# Shaping a nanobody against pyrroline-5-carboxylate reductase

The target is pyrroline-5-carboxylate reductase from Gammaproteobacteria, possibly a single domain of it.

Target sequence: MQHRKITFIGAGNMARAIIAGLVSGGYPANLISVCAPSPNNRDALAADYGIISSADNAACAQEADVVVLAVKPQLMADVCQALQGQVSFDGKLVLSIAAGVQVERFYQLLGQSLNIVRIMPNTRRWSEKA

Starting nanobody, numbered sequentially along the chain: DVQLVESGGGLVQAGGSLGLSCAASGTIFNPDEMGWYRQAPGKQREMVATSESDGSTNYADSAKGRFTISRDNAKNTVYLQMNSLKPEDTAVYYCNYKLIFTPSFQVDYWGQGTQVTVSS

Structure prediction before any mutation:
């Protein structure tokens, strides 16, 4: 089984649910980072699950093999546009949990084509529809 | 976006052979599992063969001894050699790539399918 570095952009309830499932399912916590500008939620996740907390979204995403976009839909445009030009997503998997944001919108916001999969917030089994 | 594209399907007489291949368009990590599934009309999709990243393989009972799965990780390509084909092998064959994070957290990629028809 291959172990991949996973970065969560966003530290809200959606990120917490997925992180909890990964760690309880046996995924190495030291390969998971959560990034948000405010320390309260990301440091709580680090304390609760043993994962890495970081303030710098772009640095966090650049180091990752898998980037989970776990911010609220209304913030998604700003967060993605701040990453544009700062992070190459070549060779990375992007996972989106934002309801109502289509895959094509992410291509526009990040300024590049992506290996992106939408995942459903209420399930732990995920599949990509082409 | 990543798409999987199957090729090699077609019409073949019973007892014959076909080789299927599947390649990914776009960037995909080395999948933890590559596999072939098939769906005959009126039936549920079923596993035919899978190839794990550690080199182990699994086959459905109906495929054992007749089909061989192989993978080329450098090309992100999976193959299915089908020998001694029977009319009951007639189906649409789909390739599947999986990224497995935990037993309950995995990401699947599916192809559009290729038709295999075995005439008696």
């Amino acid at each position: 089984m291959q172990h991949r570095k996973i970065t969560f952009i966003g530290a809200g309830n959606m990120a917490r649910a997925i992180i909890a499932g990964l760690v309880s399912g046996g995924y190495p916590a030291n390969l998971i980072s959560v990034c948000a500008p405010s320390p309260n939620n990301r440091d709580a996740l680090a304390a609760d699950y043993g994962i890495i907390s970081s303030a710098d979204n772009a640095a966090c995403a650049q180091e990752a093999d898998v980037v989970v976009l776990a911010v609220k839909p209304q913030l998604m445009a700003d967060v993605c546009q701040a990453l544009q030009g700062q992070v190459s997503f070549d060779g990375k998997l992007v996972l989106s949990i934002a309801a109502g944001v289509q895959v094509e919108r992410f291509y526009q916001l990040l300024g590049q084509s992506l290996n992106i999969v939408r995942i459903m917030p209420n399930t732990r089994r995920w599949s990509e529809k082409a | 976006d990543v798409q999987l594209v199957e090729s090699g399907g077609g019409l073949v007489q019973a007892g014959g052979s076909l080789g299927l291949s599947c390649a990914a368009s776009g960037t995909i990590f080395n999948p933890d599992e590559m596999g072939w599934y098939r769906q005959a009309p009126g039936k549920q999709r079923e596993m035919v063969a899978t190839s794990e990243s550690d080199g182990s393989t699994n086959y459905a009972d109906s495929a054992k001894g007749r089909f061989t799965i192989s993978r080329d990780n450098a090309k992100n390509t999976v193959y299915l050699q089908m020998n001694s084909l029977k009319p009951e092998d007639t189906a649409v064959y789909y390739c599947n790539y999986k990224l497995i994070f935990t037993p309950s957290f995995q990401v699947d990629y599916w192809g559009q399918g290729t038709q295999v028809t075995v005439s008696s």

Every structure and outcome here comes from a prediction model, and no binding has been measured.

## 1. F29G and D108Y

The starting nanobody is the first template. Its CDR1 residue Phe29 rests against target Arg4, Asp65 and Leu93, while Asp108 in CDR3 grazes target Ser127 and Glu128. What happens when one position loses a ring and the other gains one?

Result: Predicted affinity holds about level, and the template stays. Gly29 only brushes target Arg4, and Tyr108 forms a backbone-to-backbone hydrogen bond with target Glu128. Either the ring at 29 is dispensable or the changes offset each other.

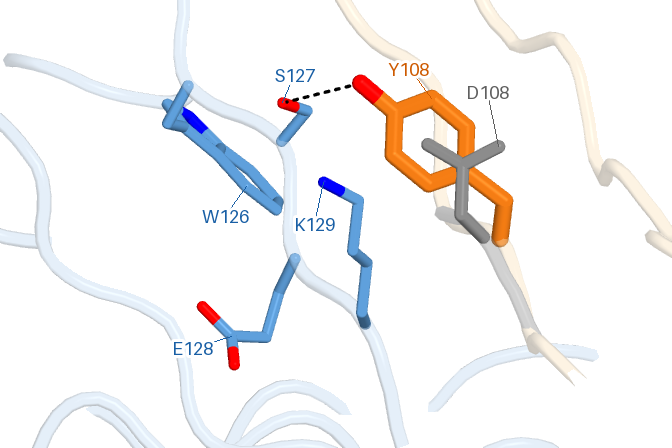
D108Y near target Trp126 to Lys129, with the old side chain gray, the new one orange and target residues blue. The close-ups each come from a single predicted structure, whose polar contacts are dashed; the description keeps to bonds found in a majority of the models.

## 2. F105V and Y109D

In CDR3, Phe105 lies against target Ile18, Leu22 and Trp126. Tyr109 hydrogen-bonds to target Asn115 and contacts Val117. Can smaller side chains do these jobs?

Result: The variant is inferior by the score and is dropped. The binder shifts, with Val105 meeting target Gly21 and Leu22, and Asp109 just reaching Arg124. Valine is probably too small for this hydrophobic patch, though Y109D may share the blame.

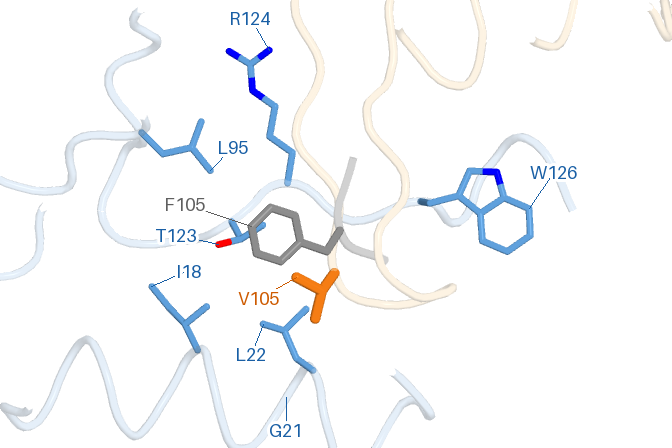
F105V with target Ile18, Gly21, Leu22 and Trp126.

## 3. F29R and Y109F

What if Phe29, beside target Arg4, Asp65 and Leu93, becomes positively charged, while Tyr109, bonded to target Asn115, loses its hydroxyl?

Result: Predicted affinity falls, so neither substitution is kept. Arg29 scarcely meets target Arg4, whose like charge may repel it. Phe109 still contacts target Val117 but cannot make the hydrogen bond. Either change could be responsible.

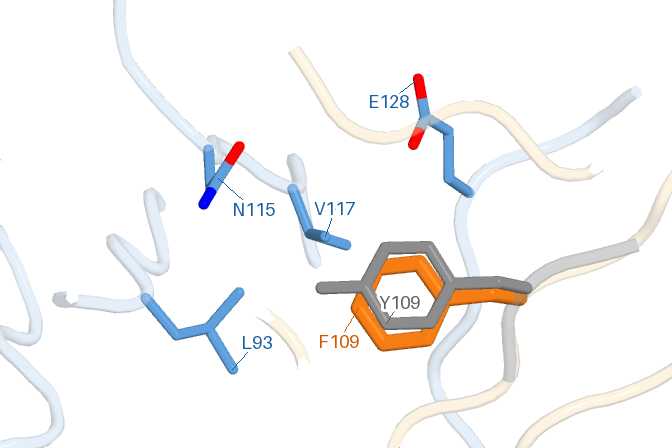
Y109F beside target Leu93, Asn115 and Val117.

## 4. T102N and F105I

Thr102 in CDR3 sits against Leu22 and Gly25 of a target helix, and Phe105 covers target Ile18, Leu22 and Trp126. How do an amide and a branched aliphatic chain fare here?

Result: Predicted affinity falls sharply, and the template stands. The model cannot place the binder reliably, so new contacts are unknown. Adding polarity while removing a ring plausibly weakens the same nonpolar patch twice.

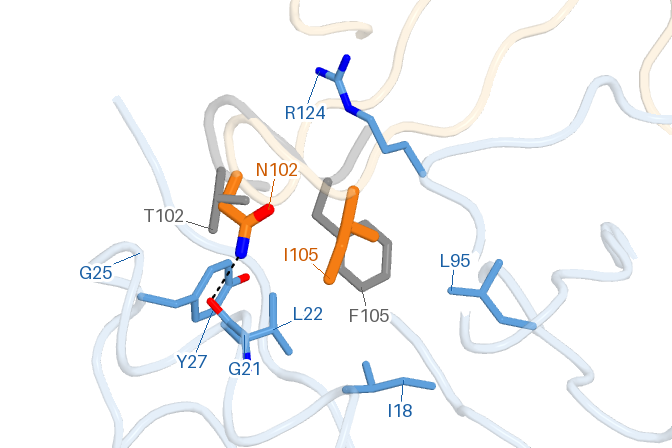
F105I and T102N near target Ile18, Leu22, Gly25 and Tyr27.

## 5. T102S and Y109G

Thr102 touches target Leu22 and Gly25, and Tyr109 engages target Asn115 and Val117. What follows from trimming a methyl group from one and the whole side chain from the other?

Result: The score is essentially unchanged, as is the template. Ser102 retains target Leu22, while Gly109 merely skims Glu128. Binder Val2 now reaches target Val117 and Phe105 reaches Leu95, perhaps compensating. Tyr109 appears dispensable, which points to position 105 as the likelier problem in variant 2.

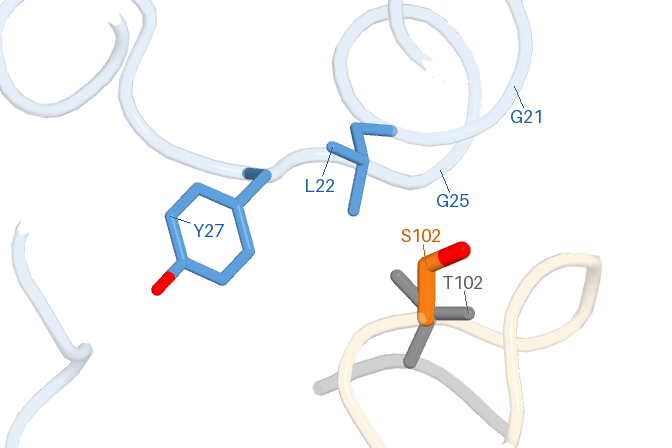
T102S beside target Gly21, Leu22, Gly25 and Tyr27.

## 6. T27D and F101Y

Binder Thr27, in CDR1, contacts target Gly91 and bonds through its backbone to Asn115. Phe101, in CDR3, nestles among target Arg4, Ile6, Tyr27 and Val66. Do these sites welcome more polarity?

Result: The variant is far inferior by the score, has no dependable binding position and is discarded. A hydroxyl at 101 may crowd a largely nonpolar pocket or lack a partner there, but T27D could also contribute.

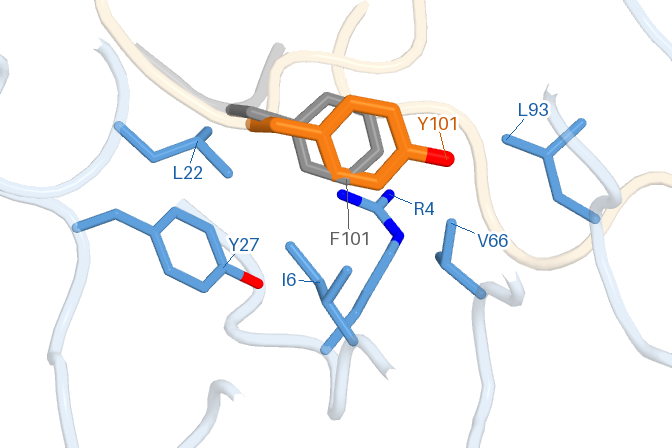
F101Y, overlaid on the template's pose, among target Arg4, Ile6, Tyr27 and Val66.

## 7. N30T and T102V

Asn30 in CDR1 bonds through its backbone to target Gln2 and Arg4, and Thr102 meets target Leu22 and Gly25. What do threonine and valine bring to these positions?

Result: Predicted affinity rises, and this variant becomes the template. Thr30 touches target Gln2 and Arg4 only lightly, while Val102 adds target Tyr27 to its contacts. Valine swaps threonine's hydroxyl for a methyl, which probably suits this nonpolar surface. CDR1 contacts also rearrange, so the credit cannot be assigned.

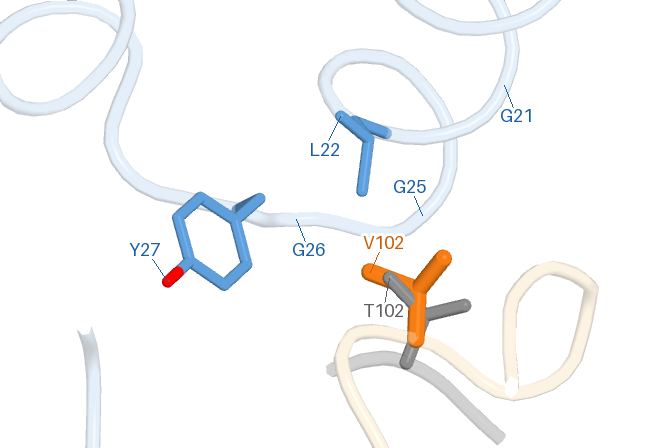
T102V against target Leu22, Gly25 and Tyr27.

## 8. F29L and D108R

In this template, Phe29 contacts target Arg4, Asp65, Val66 and Leu93, and Asp108 grazes target Ser127 and Glu128. What comes of a smaller hydrophobe and a reversed charge?

Result: The variant is superior by the score, and both substitutions carry forward. Leu29 keeps only target Leu93. Arg108 leans on target Trp126 and forms backbone hydrogen bonds with Ser127 and Lys129, while Thr30 gains one to target Arg4. Removing an acid near target Glu128 may help, although no salt bridge appears there.

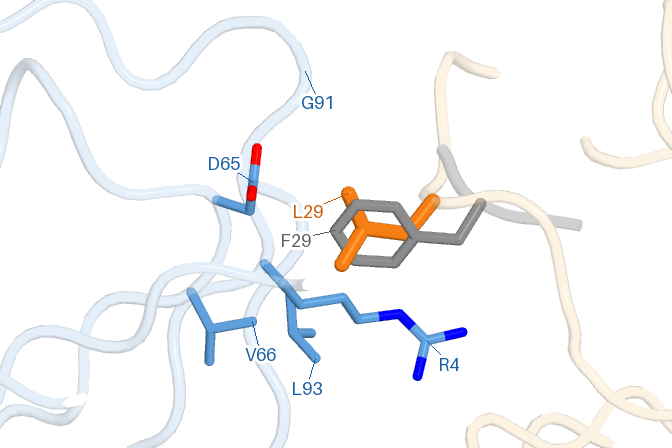
F29L near target Arg4, Asp65, Val66 and Leu93.

## 9. F101I and Y109M

Phe101 occupies the pocket of target Arg4, Ile6, Tyr27 and Val66. Tyr109 bonds to target Asn115 and touches Val117 and Lys129. Can nonaromatic hydrophobes stand in for both?

Result: Predicted affinity falls steeply, the binder's placement becomes uncertain, and the template is retained. Since position 109 has tolerated glycine, F101I is the stronger suspect. Isoleucine probably cannot fill the space as a flat ring does.

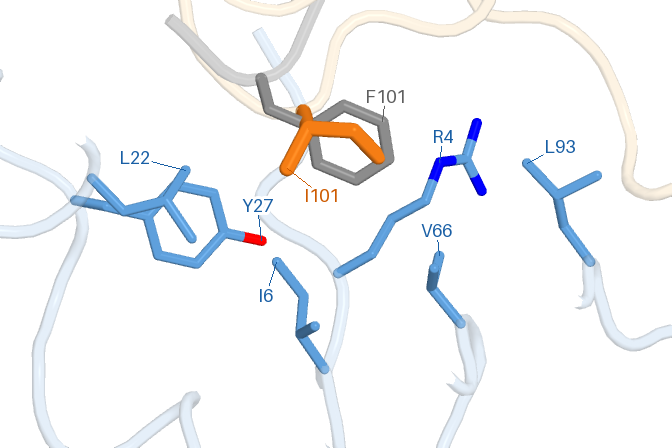
F101I with target Ile6, Leu22, Tyr27 and Val66.

## 10. S104T and Y109Q

Ser104 in CDR3 shares a backbone hydrogen bond with target Arg125, while Tyr109 engages target Asn115, Val117 and Lys129. What is the effect of an extra methyl at 104 and an amide at 109?

Result: Predicted affinity rises, making this the new template. Thr104 loses the bond and only skims target Gly21, Arg125 and Trp126. Gln109 preserves both the bond to target Asn115 and the Val117 contact. Binder Asp1 and Val2 gain backbone bonds to target Ser113 and Leu114. A slimmer residue at 109 may let the binder's N-terminus settle, though neither substitution is tested alone.

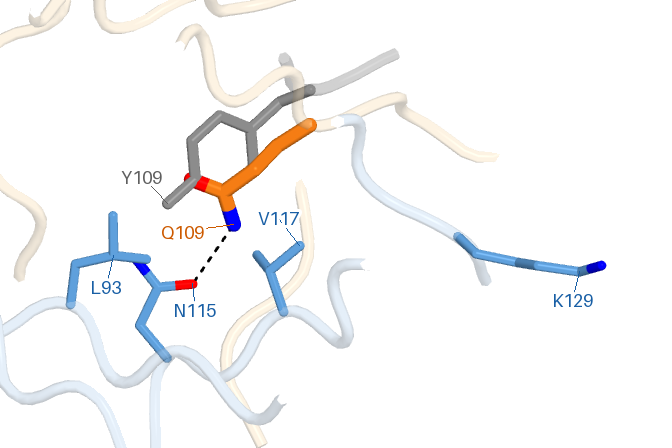
Y109Q beside target Asn115, Val117 and Lys129.

## 11. D32E and R108S

Asp32 in CDR1 forms a salt bridge with target Arg4. Arg108 now lies against target Glu128 and bonds to it through the backbone. How much does side-chain length matter?

Result: The two designs score about alike, and the template remains. Glu32 keeps the salt bridge, while Ser108 makes only glancing contact with target Val117, Ser127 and Lys129. Either acid seems to serve at 32, and arginine looks optional at 108.

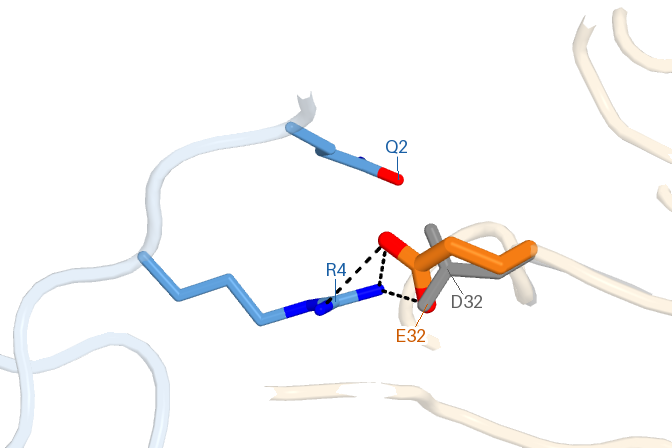
D32E with target Gln2 and Arg4.

## 12. L29S and F105L

Leu29 now touches target Asp65, and Phe105 spans target Ile18, Leu22, Leu95, Ile119 and Trp126. Are serine and leucine adequate replacements?

Result: This variant is inferior by the score and is set aside. Ser29 gains a backbone bond with target Gly91, but Leu105 holds only target Leu22. Because position 29 has tolerated glycine, the shrunken contact at 105 is the likelier cause.

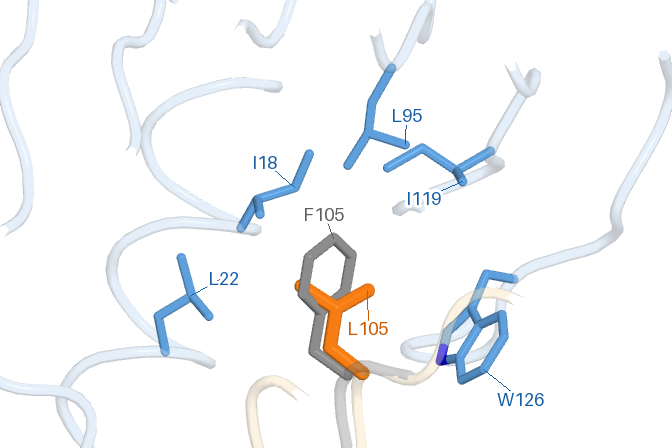
F105L among target Ile18, Leu22, Leu95, Ile119 and Trp126.

## 13. P103D and R108G

Pro103 in CDR3 just reaches target Arg125, and Arg108 rests on target Glu128. What changes with an acid at 103 and glycine at 108?

Result: Predicted affinity barely moves, and the template is kept. Asp103 forms no salt bridge, only brushing target Arg125, and Gly108 grazes target Val117 and Glu128. Both side chains seem peripheral.

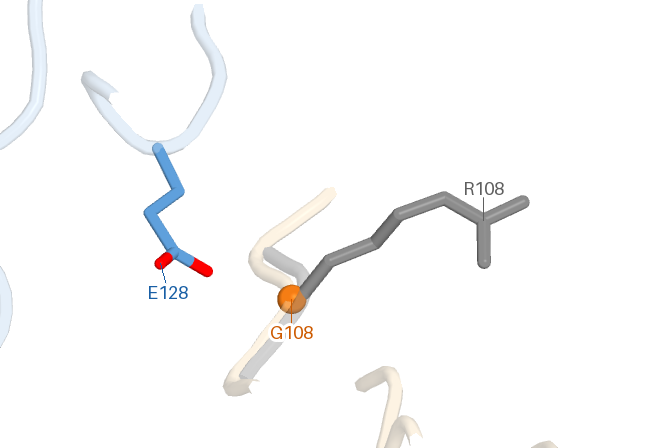
R108G next to target Glu128.

## 14. T27Y and F105K

Binder Thr27 sits against target Gly91, while Phe105 covers the patch that includes target Ile18, Leu22 and Trp126. How does the interface respond to added bulk at 27 and a charge at 105?

Result: By the score the variant is far inferior, and with no trustworthy pose it is abandoned. Burying lysine's charge among hydrophobic residues is probably costly, and Tyr27 on the binder may add crowding.

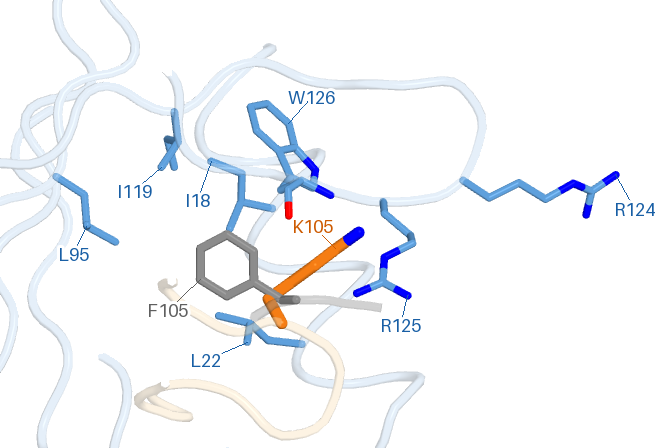
F105K, overlaid on the template's pose, near target Ile18, Leu22, Leu95 and Trp126.

## 15. T30I and F101S

Thr30 bonds through its backbone to target Arg4, and Phe101 contacts target Ile6, Leu22, Tyr27 and Val66. What if the first turns hydrophobic and the second small and polar?

Result: Predicted affinity falls heavily, leaving the template in place. Ile30 keeps the backbone bond, but Ser101 finds no lasting contact. The binder shifts, with Val102 losing target Gly25 and Phe105 losing target Leu22. This suggests that Phe101 helps seat the whole loop.

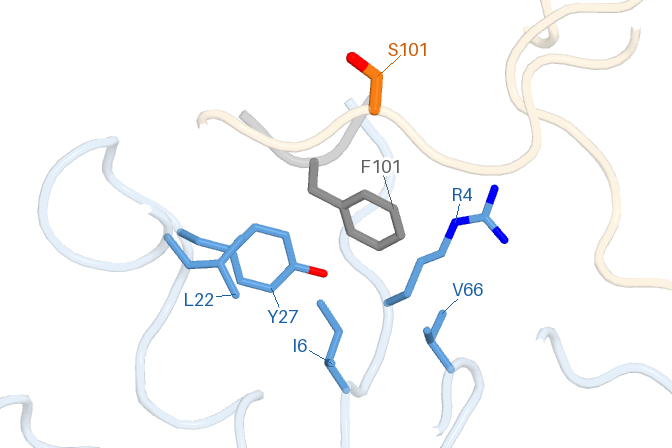
F101S with target Ile6, Leu22, Tyr27 and Val66.

## What this target wants from a binder

The best design is variant 10, carrying F29L, N30T, T102V, S104T, D108R and Y109Q. Its modelled interface is confident, and its predicted affinity is far above that of the start.

Final sequence: DVQLVESGGGLVQAGGSLGLSCAASGTILTPDEMGWYRQAPGKQREMVATSESDGSTNYADSAKGRFTISRDNAKNTVYLQMNSLKPEDTAVYYCNYKLIFVPTFQVRQWGQGTQVTVSS

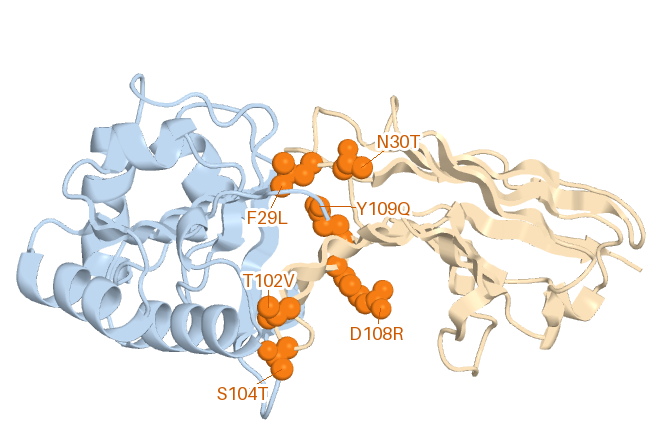
The final complex, with the target pale blue, the binder pale orange and substituted side chains as orange spheres.

The predictions favor a hydrophobic CDR3 built around two phenylalanines. Phe101 fits against target Ile6, Leu22, Tyr27 and Val66, and Phe105 against target Ile18, Leu22, Leu95, Ile119 and Trp126. Every variant replacing either scores worse, though each also carries a second substitution. Between them, a small nonpolar residue such as valine appears to suit position 102.

Around this core, the best design pairs an acid at 32 with target Arg4, places Gln109 against target Asn115 and Val117, and makes backbone bonds from binder positions 1, 2, 30 and 108. Positions 29, 103 and 108 appear more permissive.

The predictions argue against smaller, polar or charged replacements for either phenylalanine, even tyrosine at 101. Asparagine at 102, arginine at 29, and aspartate or tyrosine at 27 also warrant caution, although each appears only alongside another possible culprit.